The target is a DUF1652 domain-containing protein from Gammaproteobacteria.

Target sequence: MPKDLSAQEAAGIIESAFVPLRCVAEPWDNDYRIRFRIFDSNDKPMLRMDAVLRPTFQDAKSLEFLLNQVRGRVARKGIELAPWSLPSRPDPAAA

Starting nanobody, numbered sequentially along the chain: EVQLVESGGGVVQPGGSLRLSCVASRIIISLYNMAWYRQTPGNQRDWLATITYPNIIFYADSVKGRFTVSRDNAKNTVYLQMNSLRPEDTALYYCRDLKNNYWGQGTLVTVSS

A model of the two together, with the target as the first chain:
């Protein structure tokens, strides 16, 4: 059974995808949408996504694909991002 | 308002170790991405490491393998363990709340023989 990501989990994952740049992600529309903004090294807004819909962000593979595409856009602006892959969720059973 | 207080800086010999602490108030750090930076006089703050939700950590190449970030949610504290310190690590070290864009006051680390 695949576990769907909550809007809060997905927002945190989105914010992790653009290190060292600052990214702020916020759920809205009753957690059906996430919006996020990426800031450059001078902390000026450089990219904004207004709505990542729940069918996309709740599915880890879909979210990873989207974030890799956005990372490509950021990298083409000449910015070096840290290597990134989808974070593993903590396994409560392994604790 | 959010407050971040760094501590643990000091004078240490090359090859030595220090552990910095960043205590947060008015935010729950387990829900926030936090970062460490350092600054030398006349320069911009350099990014060192970021700890992201749920607990993924990224390092700048210059410190990877020598510095380790951890988080203690019960104490609302982020740590920077610095090993194998070098003179070029001498700087004012800051933690940062990336969501709300708050900085601490900084803690000074001096690596000198």
């Amino acid at each position: 059974m695949p576990k769907d990501l909550s809007a809060q989990e997905a927002a945190g994952i989105i914010e992790s995808a653009f290190v060292p740049l600052r990214c702020v992600a916020e759920p809205w529309d009753n957690d059906y949408r996430i919006r996020f903004r990426i800031f450059d090294s001078n902390d000026k807004p450089m990219l904004r996504m207004d709505a990542v819909l729940r069918p996309t962000f709740q599915d880890a593979k879909s979210l990873e694909f989207l974030l890799n595409q956005v990372r490509g856009r950021v990298a083409r602006k000449g910015i070096e991002l840290a290597p990134w892959s989808l974070p593993s969720r903590p396994d409560p059973a392994a604790a | 308002e959010v407050q971040l207080v760094e501590s643990g800086g000091g004078v240490v010999q090359p090859g030595g170790s220090l552990r910095l602490s960043c205590v947060a108030s008015r935010i729950i750090i387990s829900l926030y991405n936090m970062a460490w930076y350092r600054q030398t006089p006349g320069n911009q703050r350099d990014w060192l490491a970021t700890i992201t939700y749920p607990n993924i950590i990224f390092y700048a190449d210059s410190v990877k393998g020598r510095f380790t970030v951890s988080r203690d949610n019960a104490k609302n504290t982020v740590y920077l363990q610095m090993n194998s310190l070098r003179p070029e690590d001498t700087a004012l070290y800051y933690c940062r709340d990336l969501k709300n864009n708050y900085w601490g006051q900084g803690t000074l680390v001096t690596v000198s023989s």

All structures and binding effects described here are computed estimates that await experimental confirmation.

The first mutant carries Y53M, in the binder's CDR2 loop. There is reason to expect that it makes binding to the target weaker. Y53 rests against E9 and G12 on a target helix, whereas methionine only grazes target Q8 and G12. Binder N33 also loses its hydrogen bond to target E15. A flexible chain may cover this helix less well than a flat ring, and the starting design remains the parent.

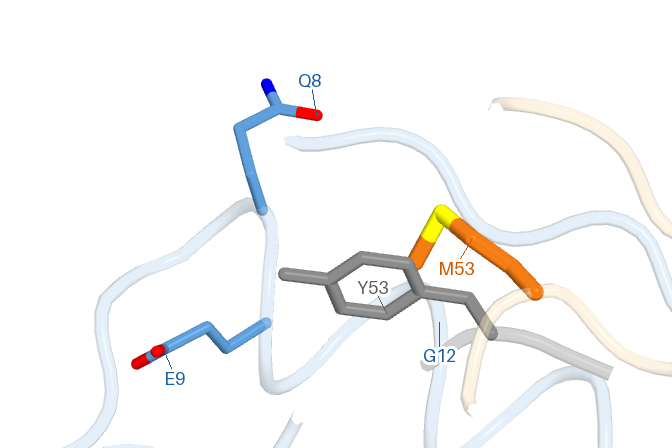
Y53M beside target Q8, E9 and G12, with the old side chain in gray, the new one in orange and target residues in blue. In every panel, a dashed line is a polar contact in that particular model; the discussion ignores those that don't recur across predictions.

Against the parent, K99D in CDR3 is predicted to lose heavily on binding. K99 forms a salt bridge with target E15 and a hydrogen bond to the backbone of target A25. The mutant cannot be placed reliably on the target, plausibly because aspartate brings a negative charge to an acidic patch.

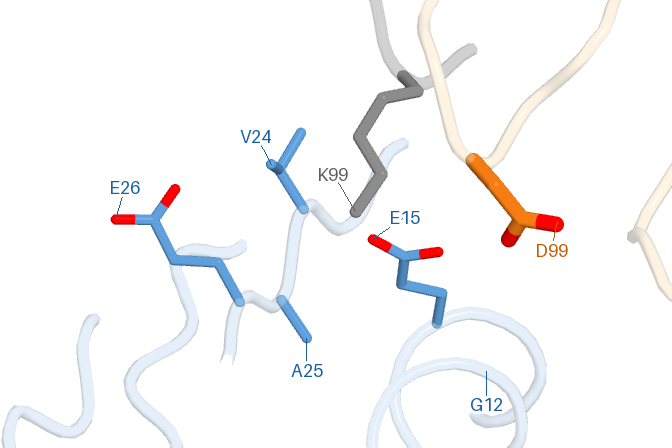
K99D with target G12, E15, V24, A25 and E26.

The computed outcome of combining N33A in CDR1, N55K in CDR2 and L98N in CDR3 is a gain in binding. A33 lies against target E15, and the hydrogen bond there now involves the backbone. Position 55 has no stable contact before or after, and N98 keeps leucine's packing and backbone hydrogen bond with target R22. The binder shifts as a whole: its T52 gains a hydrogen bond to the backbone of target G12, and its K99 leaves target E15 and A25 to pair with E26. No single mutation can be credited, and all three enter the new parent.

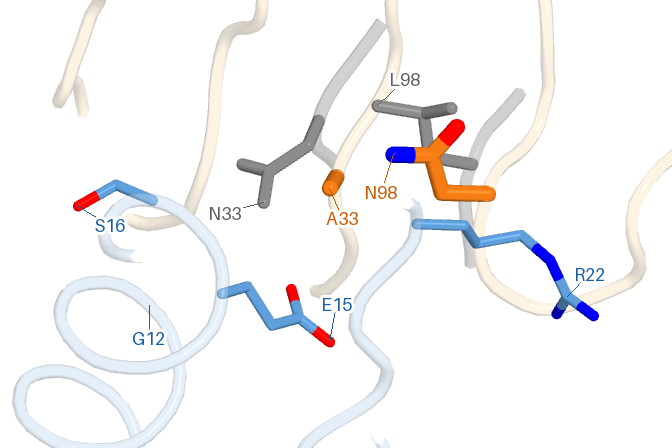
L98N and N33A with target G12, E15, S16 and R22.

There is reason to expect that F58L, R96W and K99M together make binding much weaker. In the parent, F58 of CDR2 touches target S16, W84 and P87, while R96 and K99 of CDR3 form salt bridges with target D43 and E26, respectively. No dependable binding geometry emerges for the mutant. Removing both charges is a plausible cause, although the three effects cannot be separated.

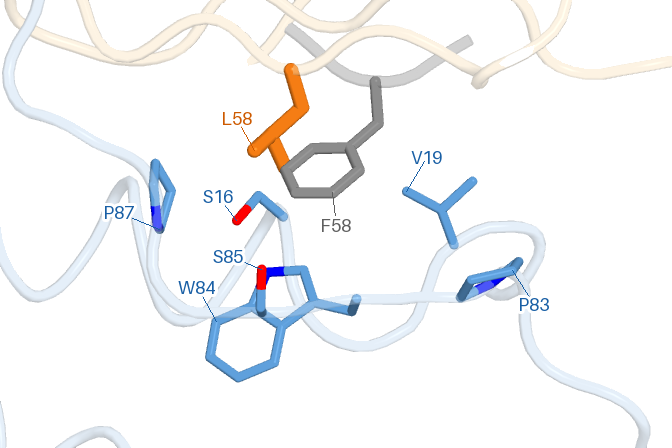
F58L among target S16, V19, W84 and P87.

Against the parent, T52I in CDR2 is predicted to lose by a wide margin. T52 fits against target G12, E15 and S16 and hydrogen-bonds to the G12 backbone. Isoleucine is larger and has no hydroxyl, which may explain why the mutant finds no settled position on the target.

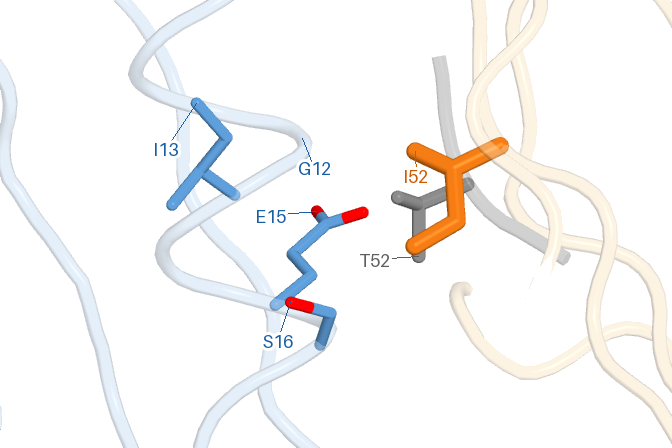
T52I beside target G12, I13, E15 and S16.

The predicted outcome of F58S is a gain in binding. Serine gives up the ring's contacts with target S16, W84 and P87 and sits against target V19, while binder W47 loses its contact with target A82. These changes do not readily explain the gain, though a small side chain may let the neighboring residues seat more comfortably. This mutant becomes the parent.

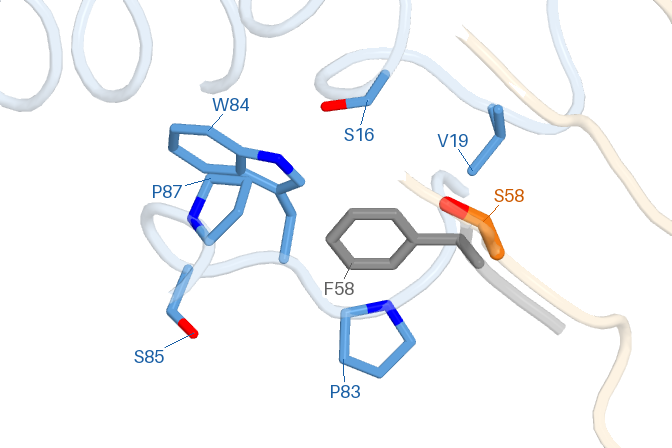
F58S among target S16, V19, W84 and P87.

There is reason to expect that Y53S, K55G and N98L jointly make binding weaker. S53 trades the ring's packing against target Q8 and E9 for a hydrogen bond to Q8. G55 just brushes target P90, and L98 preserves the contacts with target R22. Although binder P54 and I56 gain contacts with the helix, binder T52 loses its hydrogen bond to target G12 and its packing against E15 and S16, which may account for the decline. The parent is retained.

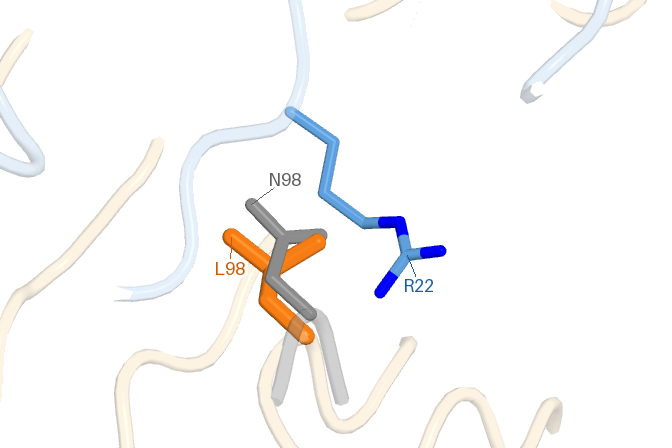
N98L next to target R22.

Against the parent, S58D is predicted to lose badly on binding. S58 touches the hydrophobic target residue V19, and with aspartate the complex can no longer be modelled with confidence. The likely difficulty is the cost of stripping water from a charged group beside a nonpolar surface.

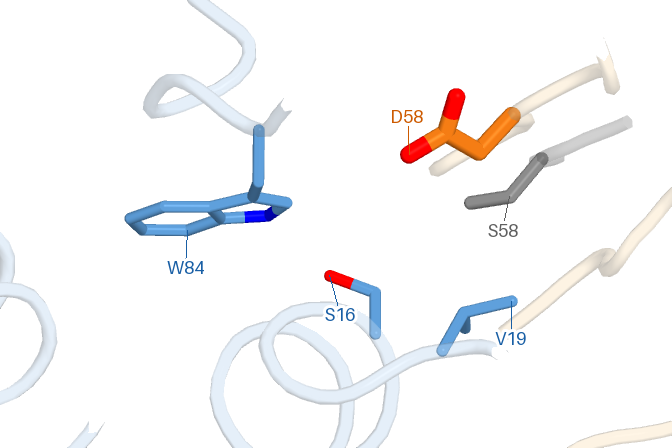
S58D with target S16, V19 and W84.

The computed outcome of L31M in CDR1 is no real change in binding. Both side chains lean on target Q8, suggesting that similarly sized nonpolar residues serve equally well here. The parent keeps L31.

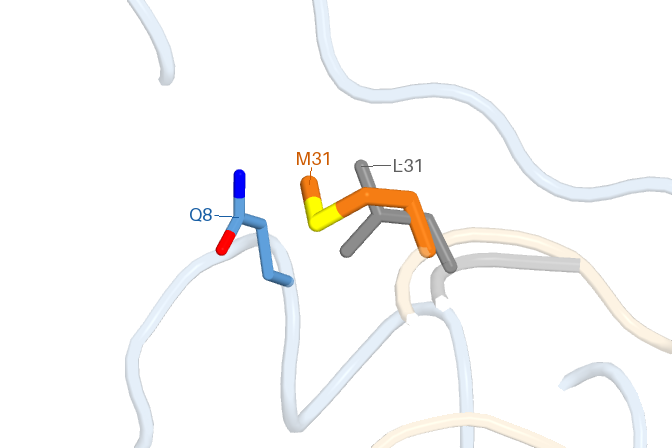
L31M next to target Q8.

There is reason to expect that R96Y makes binding far weaker. R96 forms a salt bridge with target D43 despite lying near the positive target residue R22. Tyrosine removes that repulsion but also the bridge, and scarcely reaches R22. A new hydrogen bond from binder N98 to the backbone of target C23 apparently cannot compensate.

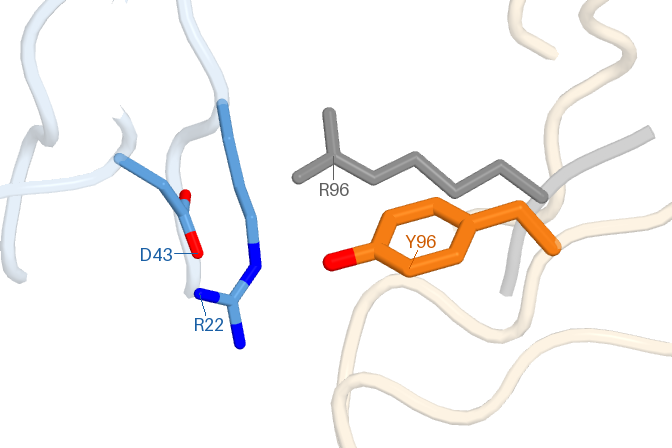
R96Y with target R22 and D43.

Against the parent, the CDR2 combination Y53F, I56V and S58L is predicted to lose substantially. F53 still covers target Q8 and E9. The shorter V56 keeps target I13 but lets go of S16 and P87, and L58 contacts target S16 and W84 in place of V19. Reduced packing at 56, renewed bulk at 58 and the missing hydroxyl at 53 could each contribute.

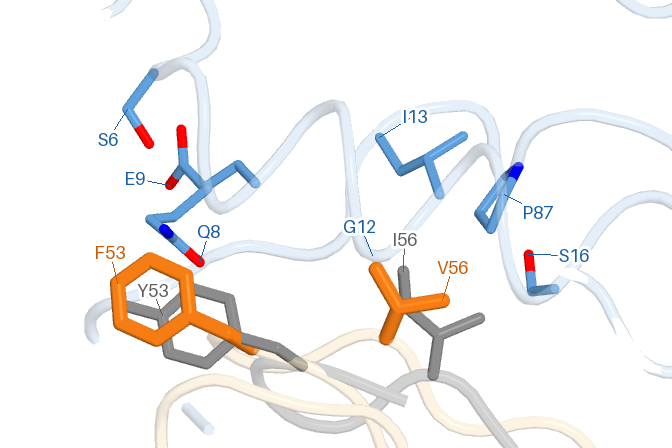
I56V and Y53F with target Q8, E9, I13, S16 and P87.

The predicted outcome of N98D is a large loss of binding. Both residues lie against target R22 and make a backbone hydrogen bond with it, so the contacts do not explain the difference. Aspartate might seem a natural partner for arginine, but no salt bridge appears, and the new charge may be poorly accommodated.

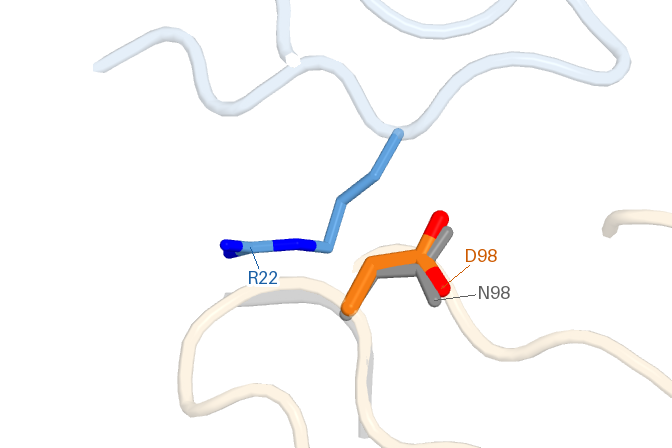
N98D next to target R22.

There is reason to expect that R96Q makes binding weaker. Glutamine makes only glancing contact with target R22 and forfeits the salt bridge to target D43. Binder N98 and K99 gain backbone-mediated hydrogen bonds with target C23 and R22, respectively, without rescuing the mutant. Since both an aromatic and a polar neutral replacement fall short, the charge of R96 probably matters.

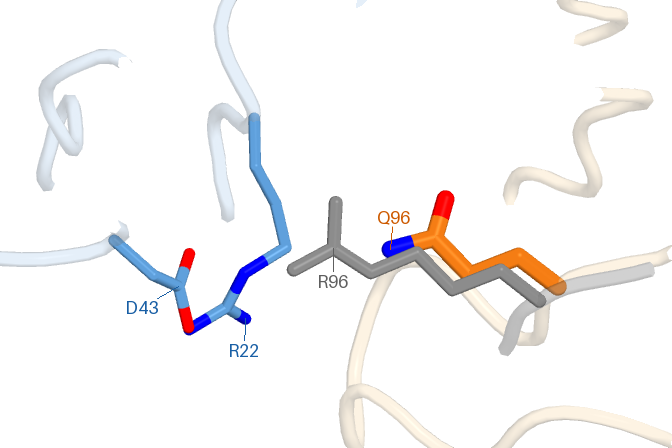
R96Q with target R22 and D43.

Against the parent, Y53R is predicted to lose on binding. Arginine replaces the ring's packing against target Q8 and E9 with hydrogen bonds to target Q8 and the A25 backbone, plus a salt bridge to target E15. These look attractive, but polar groups must give up bonds to water to make them, and the exchange may not repay the lost packing.

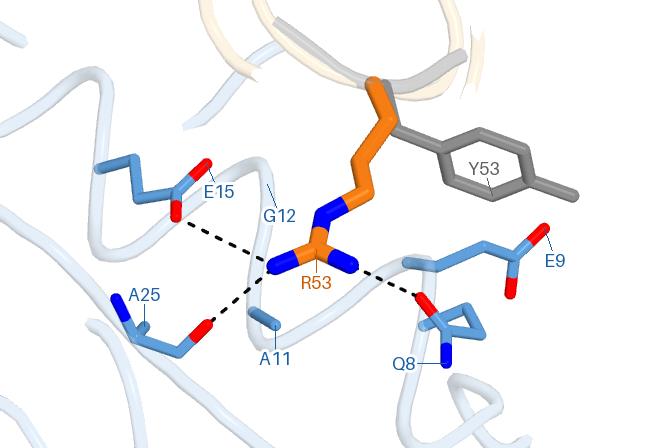
Y53R among target Q8, E9, E15 and A25.

The computed outcome of L31G, T52D and Y53H together is a severe loss of binding. In the parent, L31 meets target Q8, Y53 covers target Q8 and E9, and T52 hydrogen-bonds to target G12. The mutant has no trustworthy placement. Glycine removes a packing side chain and aspartate adds negative charge near target E15, but none of the three mutations can be singled out.

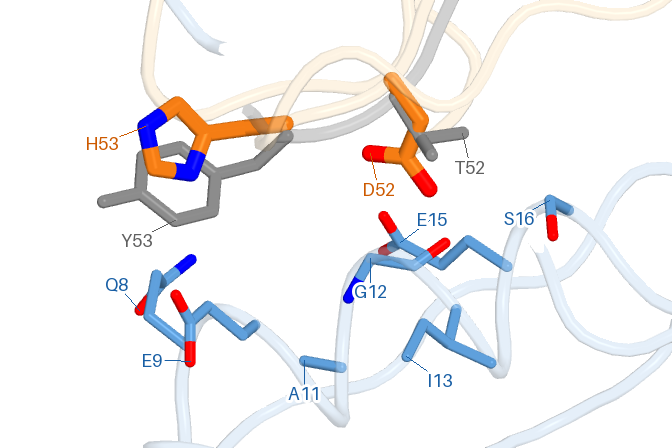
T52D and Y53H, laid onto the parent's pose, with target Q8, E9, G12, E15 and S16.

There is reason to expect that A33L, P54Y and K55R in combination make binding much weaker. In the parent, A33 lightly touches target E15, while P54 and K55 have no consistent partner. The mutant's binding mode is uncertain. Leucine may crowd the helix, or removing proline may loosen CDR2.

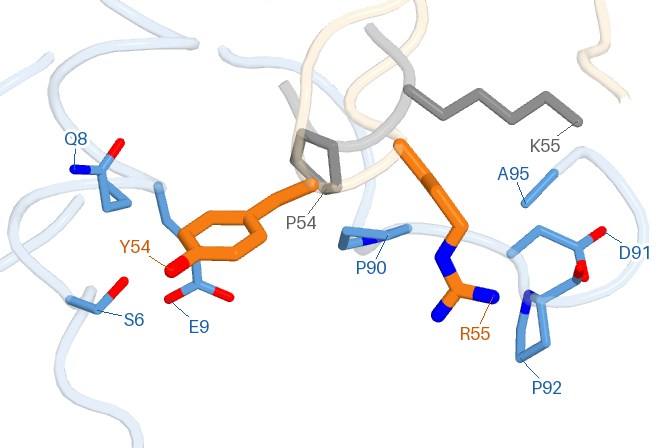
P54Y and K55R with target Q8, E9, P90 and A95.

Against the parent, Y32H in CDR1 is predicted to win on binding by a wide margin. Neither residue makes a lasting contact with the target, so the contacts offer no explanation. An indirect effect on the loop that carries binder L31 and A33 is one possibility. The mutation is carried into the new parent.

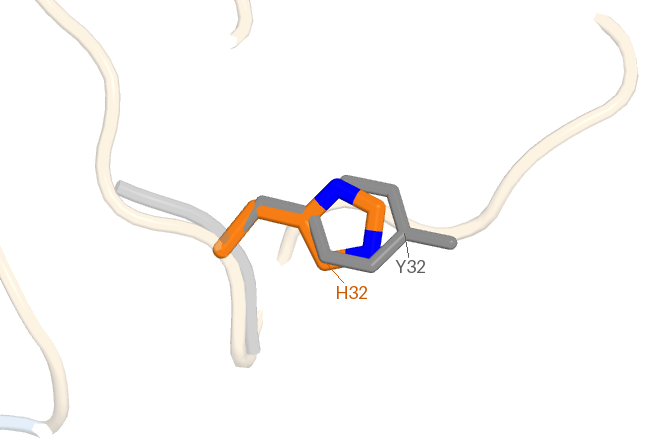
Y32H, with no target residue close enough to be drawn.

The predicted outcome of L31I is no real change in binding. Isoleucine rests against target Q8 as leucine and methionine do, so this contact seems insensitive to branching. L31 stays.

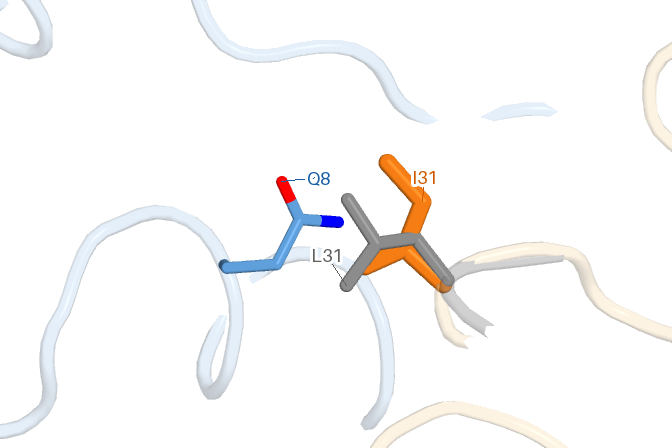
L31I next to target Q8.

The best design carries Y32H, N33A, N55K, F58S and L98N. Its interface is modelled with confidence, and it is predicted to bind far better than the starting nanobody.

Final sequence: EVQLVESGGGVVQPGGSLRLSCVASRIIISLHAMAWYRQTPGNQRDWLATITYPKIISYADSVKGRFTVSRDNAKNTVYLQMNSLRPEDTALYYCRDNKNNYWGQGTLVTVSS

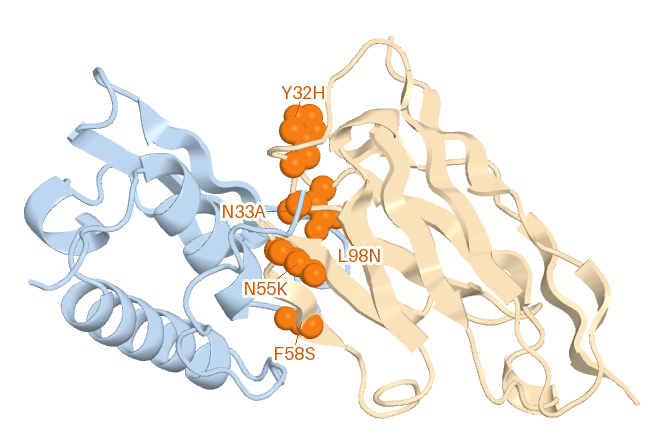
The final complex, with the target in pale blue, the binder in pale orange and the side chains that differ from the start as orange spheres.

The predictions favor a binder whose CDR2 fits closely along the target helix from Q8 to S16. This calls for tyrosine at binder position 53 over target Q8 and E9, threonine at 52 to hydrogen-bond with the target G12 backbone, and probably isoleucine at 56 to span target I13, S16 and P87. Binder W47 and T50 cover target V19, where a small neutral serine at 58 is preferred to phenylalanine. In CDR3, positive residues at 96 and 99 pair with target D43 and E26, while neutral N98 and N101 lie against target R22. In CDR1, position 31 accepts several medium-sized nonpolar residues, alanine is accommodated at 33, and histidine is strongly favored over tyrosine at 32 despite having no steady contact.

The same predictions argue against aspartate at binder positions 58, 98 and 99, against removing the charge at 96, against hydrophobic bulk at 52, and against exchanging the ring at 53 for a flexible chain, even one that adds polar contacts.